# Substitutions in a minibinder against CEP250

The target is the CEP250 protein: METRSPGLNNMKPQSLQLVLEEQVLALQQQMAENQAASWRKLKNSQEAQQRQATLVRKLQAKVLQYRSWCQELEKRLEATGGPIPQRWENVEEPNLDELLVRLEEEQQRCESLAEVNTQLRLHMEKADVVNKALREDVEKLTVDWK

The starting binder is: MEEEEEDDDEERRPIFLAVMIIMLQMINRLQNKYMNLIAELDDADDDEREEIIEEAEEVHEELEELARMMRRFMRRP

Co-folded model of the target and the binder:
Amino acid sequence: METRSPGLNNMKPQSLQLVLEEQVLALQQQMAENQAASWRKLKNSQEAQQRQATLVRKLQAKVLQYRSWCQELEKRLEATGGPIPQRWENVEEPNLDELLVRLEEEQQRCESLAEVNTQLRLHMEKADVVNKALREDVEKLTVDWK
Amino acid sequence: MEEEEEDDDEERRPIFLAVMIIMLQMINRLQNKYMNLIAELDDADDDEREEIIEEAEEVHEELEELARMMRRFMRRP
């Protein structure tokens, strides 16, 4: 009774080729899954960056409008010598200039993210070209060698 | 003479496939680096984003080198 579990040293060339071809196909499937996952992650990052950039622009506009209104009221009070508006000591007012600085920092983060997304997209497009060429070459080889 | 030519093809085919496996493994590793860079992006500060751009450029250069190597390897048996 012959044993059928020898090591790779006993494999015929055609059996080794079949094992290697199966491994190539598995790696190509993994590449396709990684490509799809990478594009999905980049798309999600781009959409999140776009939502954040839109929010930052809206907040900047509102803060500038509110600051302008506050400055106009202060100017009218100084011109008339009117009473200073009374506020409760326990009420904290936001520092509009600090908010604008933070919003500018966040706008710069959104621009940096868009730059990185662009660079990663270019790299992934080149990886897609390589993957497509490899799939075509493997298919051609398997047809030519059958 | 024709038997020798067929034997050469049978010996070259597994070697060719083994080289393709190595190249595919390297490409998969580079794709995983892209996924990790993208995952780091949302929480990255300005210095970390600069590092992400630099690492992405290094991945790009490695992919270009692999593409050149693959084209040379695939051109003729």

Every structure here is modeled and every effect on binding is an estimate, with nothing tested by experiment.

## The turn between the helices and the middle of helix 1

How do Leu41→Ile, Ala44→Arg and Arg49→Asp together alter the binder's interaction with the target?

The predicted interaction is diminished, so the starting design remains the reference, the best so far. Its Leu41 rests on target Leu113 and Val116, its Ala44 backbone hydrogen-bonds to target Arg109, and its Arg49 touches target Leu113 and the like-charged Arg109. The variant cannot be placed reliably, so contacts do not reveal which substitution is responsible.

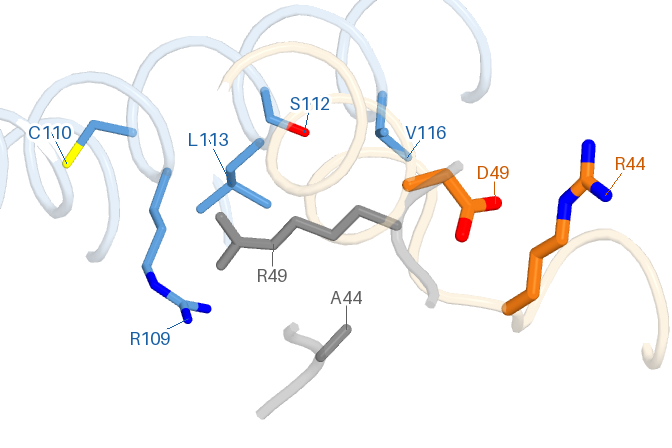
Arg49→Asp and Ala44→Arg, laid onto the earlier pose near target Arg109, Leu113 and Val116, with old side chains gray, new ones orange and target residues blue. In every panel, a dashed line is a polar contact in that particular model; the text goes by what most predictions agree on, which may be fewer bonds.

Is Gln31→Asn a good idea or a bad one for binding?

A good one: predicted affinity rises, and this variant becomes the reference. Gln31 lies against target Asn34, whereas the shorter Asn31 hydrogen-bonds to target Asn131. The same amide on a shorter stem seems better placed to find a partner, even though binder Arg49 stops packing against target Arg109.

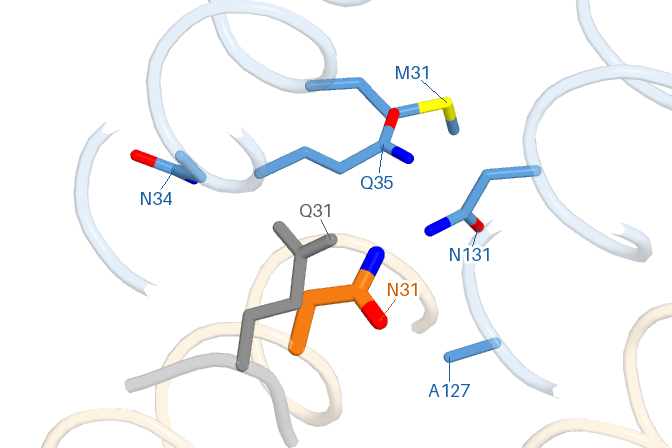
Gln31→Asn with target Met31, Asn34 and Asn131.

What is the net effect of Asn28→Val, Met35→Ala and Asp42→Pro?

A large net loss in predicted binding, and the round is discarded. In the reference, Asn28 hydrogen-bonds to the backbone of target Leu27, Met35 leans on target Ala37 and Lys41, and Asp42 hydrogen-bonds to target Ser45. No dependable pose emerges for the variant. Removing polar groups, trimming a hydrophobic side chain and putting proline in a helix could each contribute.

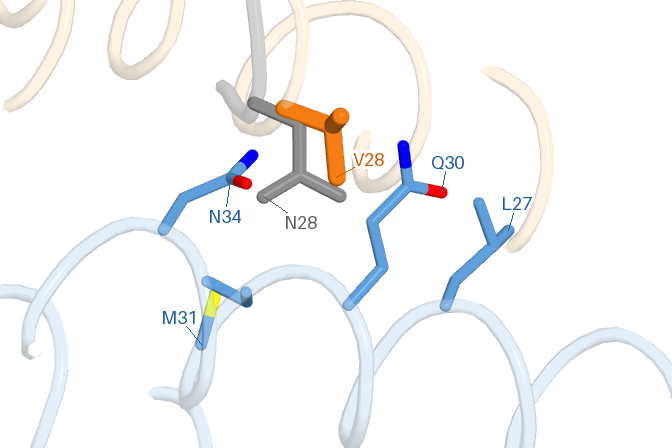
Asn28→Val with target Leu27, Gln30, Met31 and Asn34.

Say we engineer Asn28→His alone: gain, loss or no real change?

A large predicted loss, so Asn28 stays. It bonds to the target's Leu27 backbone and sits against target Met31, while the histidine variant has no trustworthy pose. Histidine can also form hydrogen bonds, so the size and geometry of asparagine probably matter as well as its polarity.

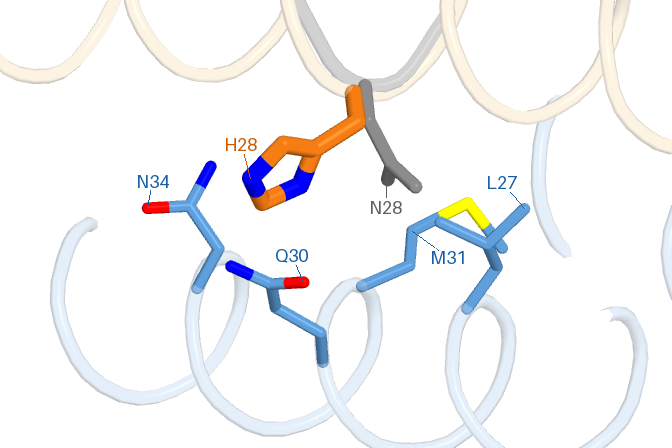
Asn28→His with target Leu27, Gln30, Met31 and Asn34.

Compared with the reference, do Glu6→Met, Asn32→Lys and Arg49→Leu improve binding?

Yes, modeled binding improves, and all three are carried forward. Leu49 gives up arginine's hydrogen bond to the backbone of target Arg109, but also removes a positive charge beside that residue. It keeps contact with target Leu113 and Val116, a patch that plausibly suits a hydrophobic side chain, and adds Ser112.

Lys32 packs against target Asn34, where Asn32 made a hydrogen bond, and position 6 has no lasting contact in either form. The round does not isolate any one contribution.

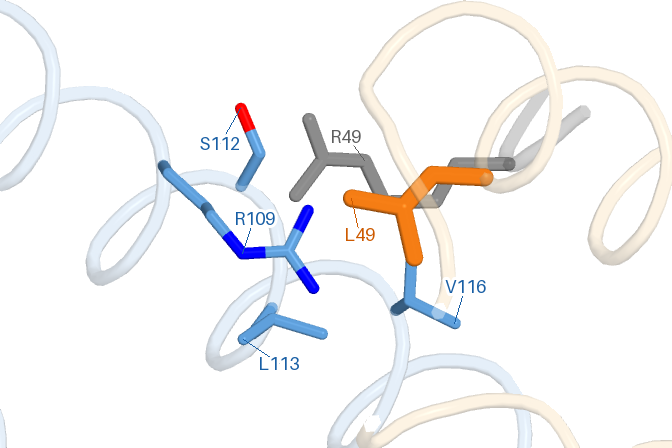
Arg49→Leu with target Arg109, Ser112, Leu113 and Val116.

## Helix 1 and the loop before it

Weaker or stronger: the binder with Arg13→Pro, Ile27→Ala and Tyr34→Leu?

Stronger, by prediction, and it takes over as the reference. Position 13 moves from target Gln17 and Trp145 to Leu16 and Leu20, natural partners for proline's nonpolar ring. Leu34 meets target Met124, where tyrosine touched His123. Ala27 only grazes target Leu134, which Ile27 rested on, and binder Leu24 now reaches that residue. Smaller side chains may let the helix settle more closely, though the credit belongs to the set.

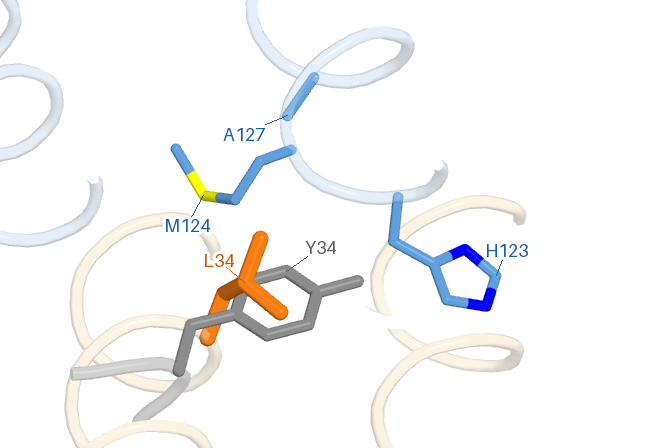
Tyr34→Leu with target His123, Met124 and Ala127.

How does Phe16→Ile alter the interaction?

The predicted interaction is essentially unaltered, and the reference keeps Phe16. Both side chains lie against target Leu141 and Trp145, which suggests that hydrophobic cover here does not require an aromatic ring.

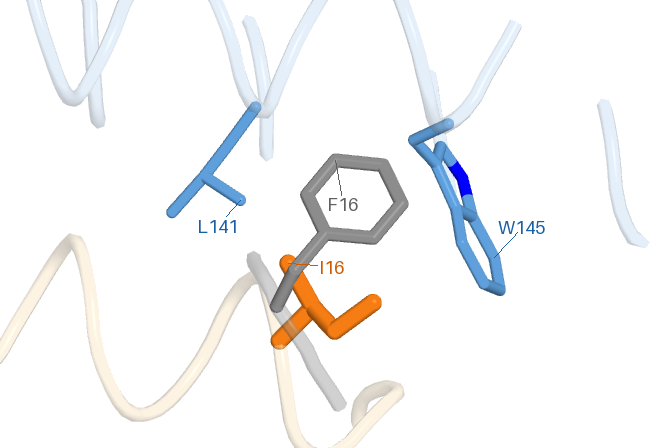
Phe16→Ile with target Leu141 and Trp145.

Are Phe16→Trp, Leu63→Val and Glu64→Trp a good idea or a bad one?

A bad one: computed binding drops sharply, and none is kept. Trp16 retains target Leu141 and Trp145 and adds Thr142. Val63 shifts from target Ala127 to Val130, while Trp64 loses the glutamate's contact with Val130 and finds no steady replacement. Binder Met20 also leaves target Val24. The added bulk may disturb the fit, but no single culprit can be named.

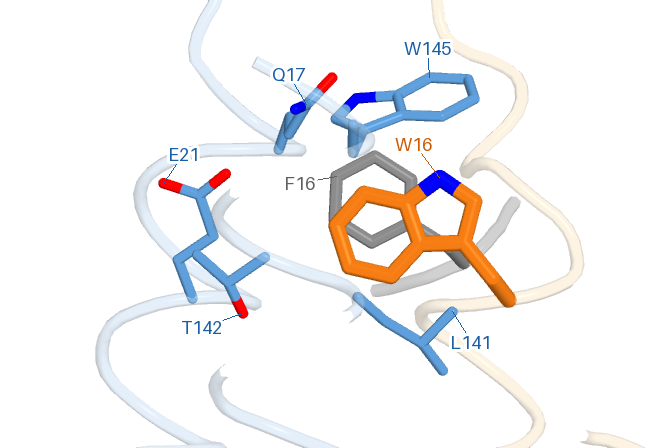
Phe16→Trp with target Leu141, Thr142 and Trp145.

What is the net effect of Asn28→Val by itself?

A net loss in predicted binding, so the reference stands. Valine still touches target Gln30 and Met31, but cannot reproduce asparagine's hydrogen bonds to Gln30 and to the backbone of Leu27 and Met31. Binder Met20, Leu24 and Met35 also shed contacts. Together with the histidine result, this suggests the site needs a compact, precisely placed polar group.

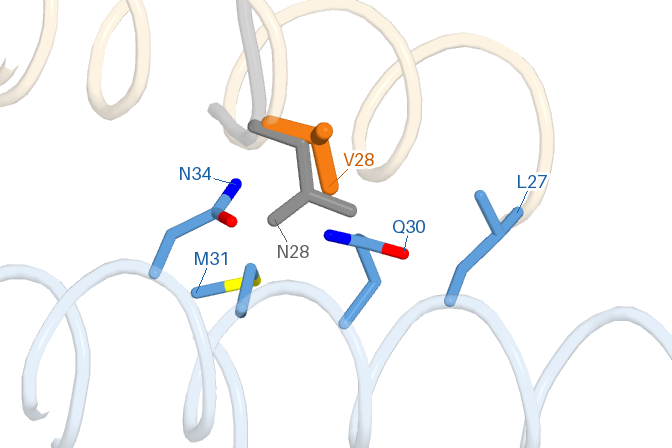
Asn28→Val with target Leu27, Gln30, Met31 and Asn34.

Say we introduce Phe16→Met, Asn31→Lys and Ile38→Gly: gain, loss or no real change?

A heavy predicted loss, and the reference is retained. There, Phe16 covers target Leu141 and Trp145, Asn31 bonds to target Asn131, and Ile38 nestles among target Ser38, Lys41, Leu42 and Met124. The variant's placement is too uncertain to read contacts from. Glycine removes a side chain and tends to destabilize helices, and lysine may be too long for the Asn131 bond, but both explanations are conjecture.

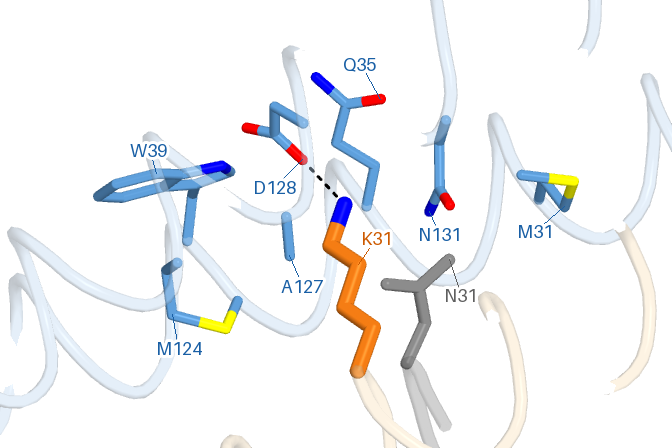
Asn31→Lys with target Met31, Ala127, Asp128 and Asn131.

## Helix 2 and the end of the interface near target Leu141

Do Phe16→Trp, Ile52→Leu and Met70→Tyr improve on the reference?

No, modeled binding declines steeply, and they are set aside. Trp16 loses steady contact with target Leu141 and Trp145, as does Leu52 with target Leu120. Tyr70 keeps target Leu134 and Asp137 but misses Val138 and Leu141, which the flexible methionine reaches. A new salt bridge from binder Asp46 to target Arg109 apparently cannot offset so much lost packing.

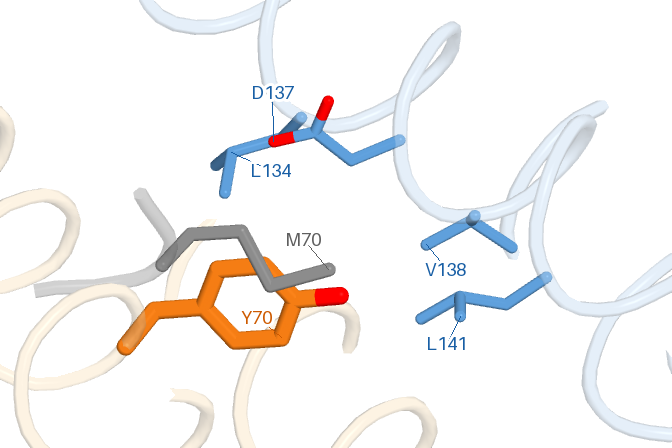
Met70→Tyr with target Leu134, Asp137, Val138 and Leu141.

Weaker or stronger: the binder with Met74→Tyr?

Weaker, in the prediction, so Met74 remains. Tyrosine keeps target Lys140 and Leu141 and gains a hydrogen bond to Asp144, but no longer rests on Asp137. Methionine may follow this surface better than a rigid ring, and an added hydrogen bond need not repay a poorer fit.

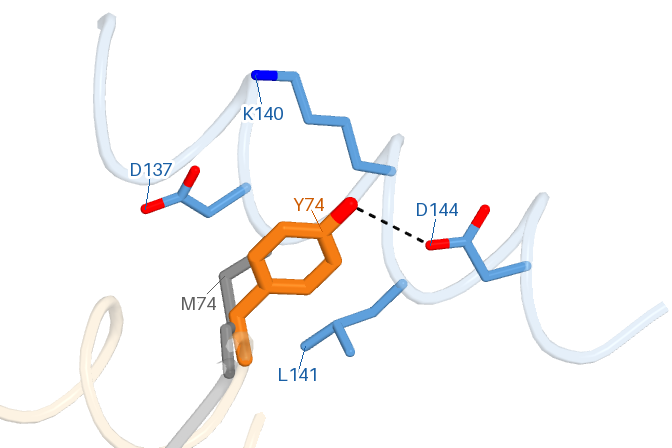
Met74→Tyr with target Asp137, Lys140, Leu141 and Asp144.

## Sites spread along both helices

How do Phe16→His, Leu17→Ala and Leu41→Asp alter the interaction?

The predicted interaction is greatly diminished, and the reference holds. The binder shifts, and none of the new residues keeps steady contact. Position 16 loses target Leu141 and Trp145, position 17 loses target Gln17 and Glu21, and position 41 loses target Val116 and Leu120. Stripping hydrophobic surface from both ends of helix 1, with a charge at one of them, probably loosens its hold.

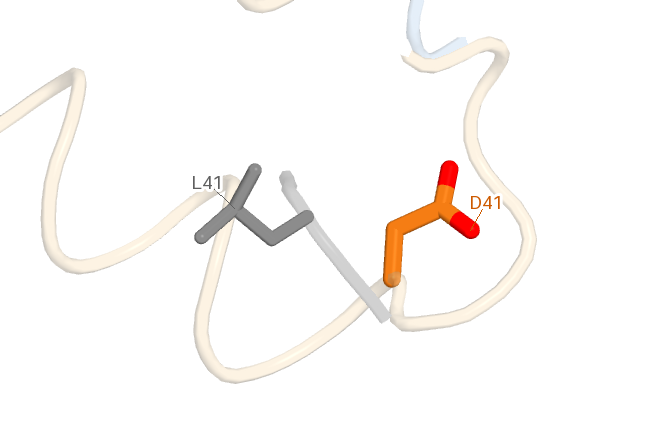
Leu41→Asp, with the old binder laid onto the new pose and no target residue close enough to draw.

Good idea or bad: Leu17→Trp, Asn28→Tyr and Glu57→Leu?

Bad, with a large fall in expected binding, so nothing is adopted. The substitutions replace Leu17 against target Gln17 and Glu21, the hydrogen-bonding Asn28, and Glu57 against target His123. The variant yields no credible pose to explain the result, although trouble with a ring at position 28 would agree with the histidine round.

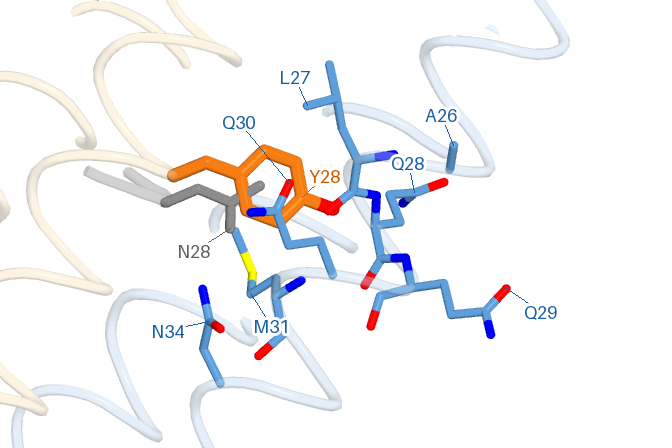
Asn28→Tyr, laid onto the earlier pose near target Leu27, Gln30 and Met31.

What is the net effect of Pro14→Asn, Ile21→Ser and Leu34→Phe?

A large net loss in computed binding, leaving the reference in place. Asn14 abandons target Trp145 for Leu16, Gln17 and Leu20, and hydrogen-bonds to the backbone of target Pro13 and Gln17. Ser21 bonds to target Gln23 but gives up isoleucine's packing on Leu20, Val24 and Leu27. Phe34 moves from target Met124 to His123 and Ala127. The new polar bonds seem a poor exchange for the hydrophobic contacts.

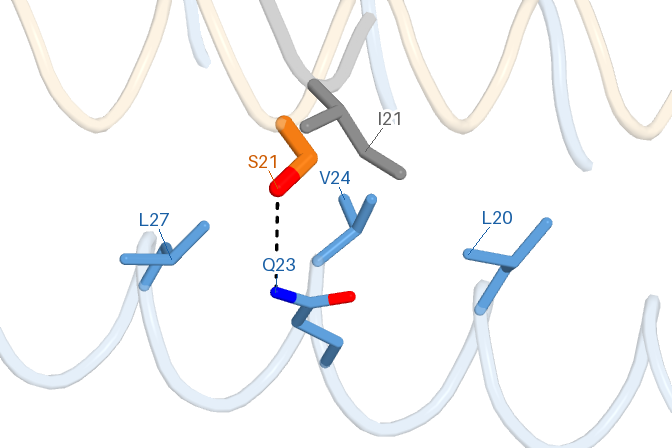
Ile21→Ser with target Leu20, Gln23, Val24 and Leu27.

Say we make Pro14→Trp, Asn28→Leu and Met74→Thr: gain, loss or no real change?

A large predicted loss, and the variant is dropped. Trp14 swaps target Trp145 for Leu16 and Leu20, and the shorter Thr74 misses target Lys140. Leu28, like valine, touches target Gln30 and Met31 without hydrogen bonds, a likely part of the cost. Binder Met20 and Leu24 lose packing too.

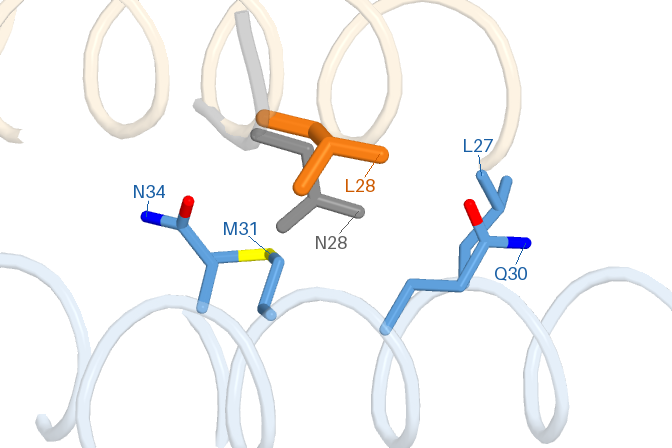
Asn28→Leu with target Leu27, Gln30, Met31 and Asn34.

Compared with the reference, do Leu34→Lys, Leu66→Phe and Met74→Tyr improve binding?

No, predicted binding declines greatly, and the reference is unchanged. Lys34 still touches target Met124 but brings a charge to a nonpolar partner. Phe66 loses leucine's faint contact with target Leu134. Tyr74, already unfavorable alone, keeps only target Leu141. Binder Ile52, Ala56 and Met70 also lose contacts, suggesting that helix 2 sits less snugly.

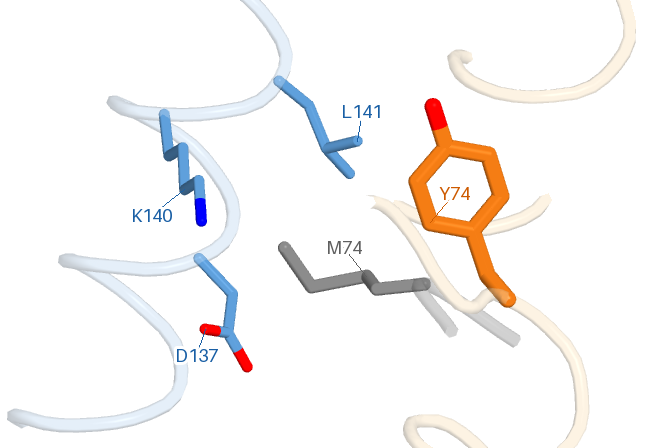
Met74→Tyr with target Asp137, Lys140 and Leu141.

## The whole interface

The best design carries Glu6→Met, Arg13→Pro, Ile27→Ala, Gln31→Asn, Asn32→Lys, Tyr34→Leu and Arg49→Leu. It is predicted to bind far better than the start, with a confidently modeled interface.

Its sequence is: MEEEEMDDDEERPPIFLAVMIIMLQMANRLNKKLMNLIAELDDADDDELEEIIEEAEEVHEELEELARMMRRFMRRP

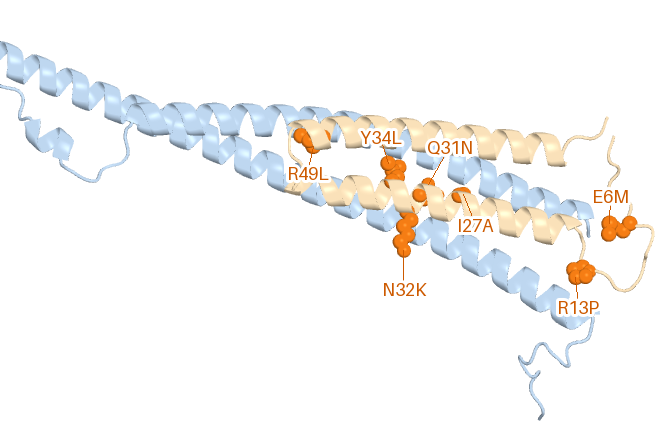
The final complex, with the target pale blue, the binder pale orange and side chains that differ from the start as orange spheres.

What does this target want from a binder?

The predictions favor a long hydrophobic face with well-placed amides in the middle. Binder Asn28 bonds to target Gln30 and nearby backbone, and binder Asn31 bonds to target Asn131. These asparagines have direct support from single substitutions, as do methionine over tyrosine at position 74 and either phenylalanine or isoleucine at 16.

The other preferences are inferred from contacts and combined substitutions. At one end, binder Pro13, Met20, Ile21 and Leu24 cover target Leu16, Leu20, Val24 and Leu27, while flexible Met70 and Met74 meet target Asp137 and Leu141. At the other, binder Leu34 and Ile38 rest on target Met124, and binder Leu41, Leu49 and Ile52 cover target Leu113, Val116 and Leu120.

The models argue against replacing Asn28 with a ring or a nonpolar group. More tentatively, they disfavor bulkier aromatics in close-fitting sites, charges against hydrophobic patches, glycine or proline within helix 1, and hydrogen bonds gained at the expense of packing.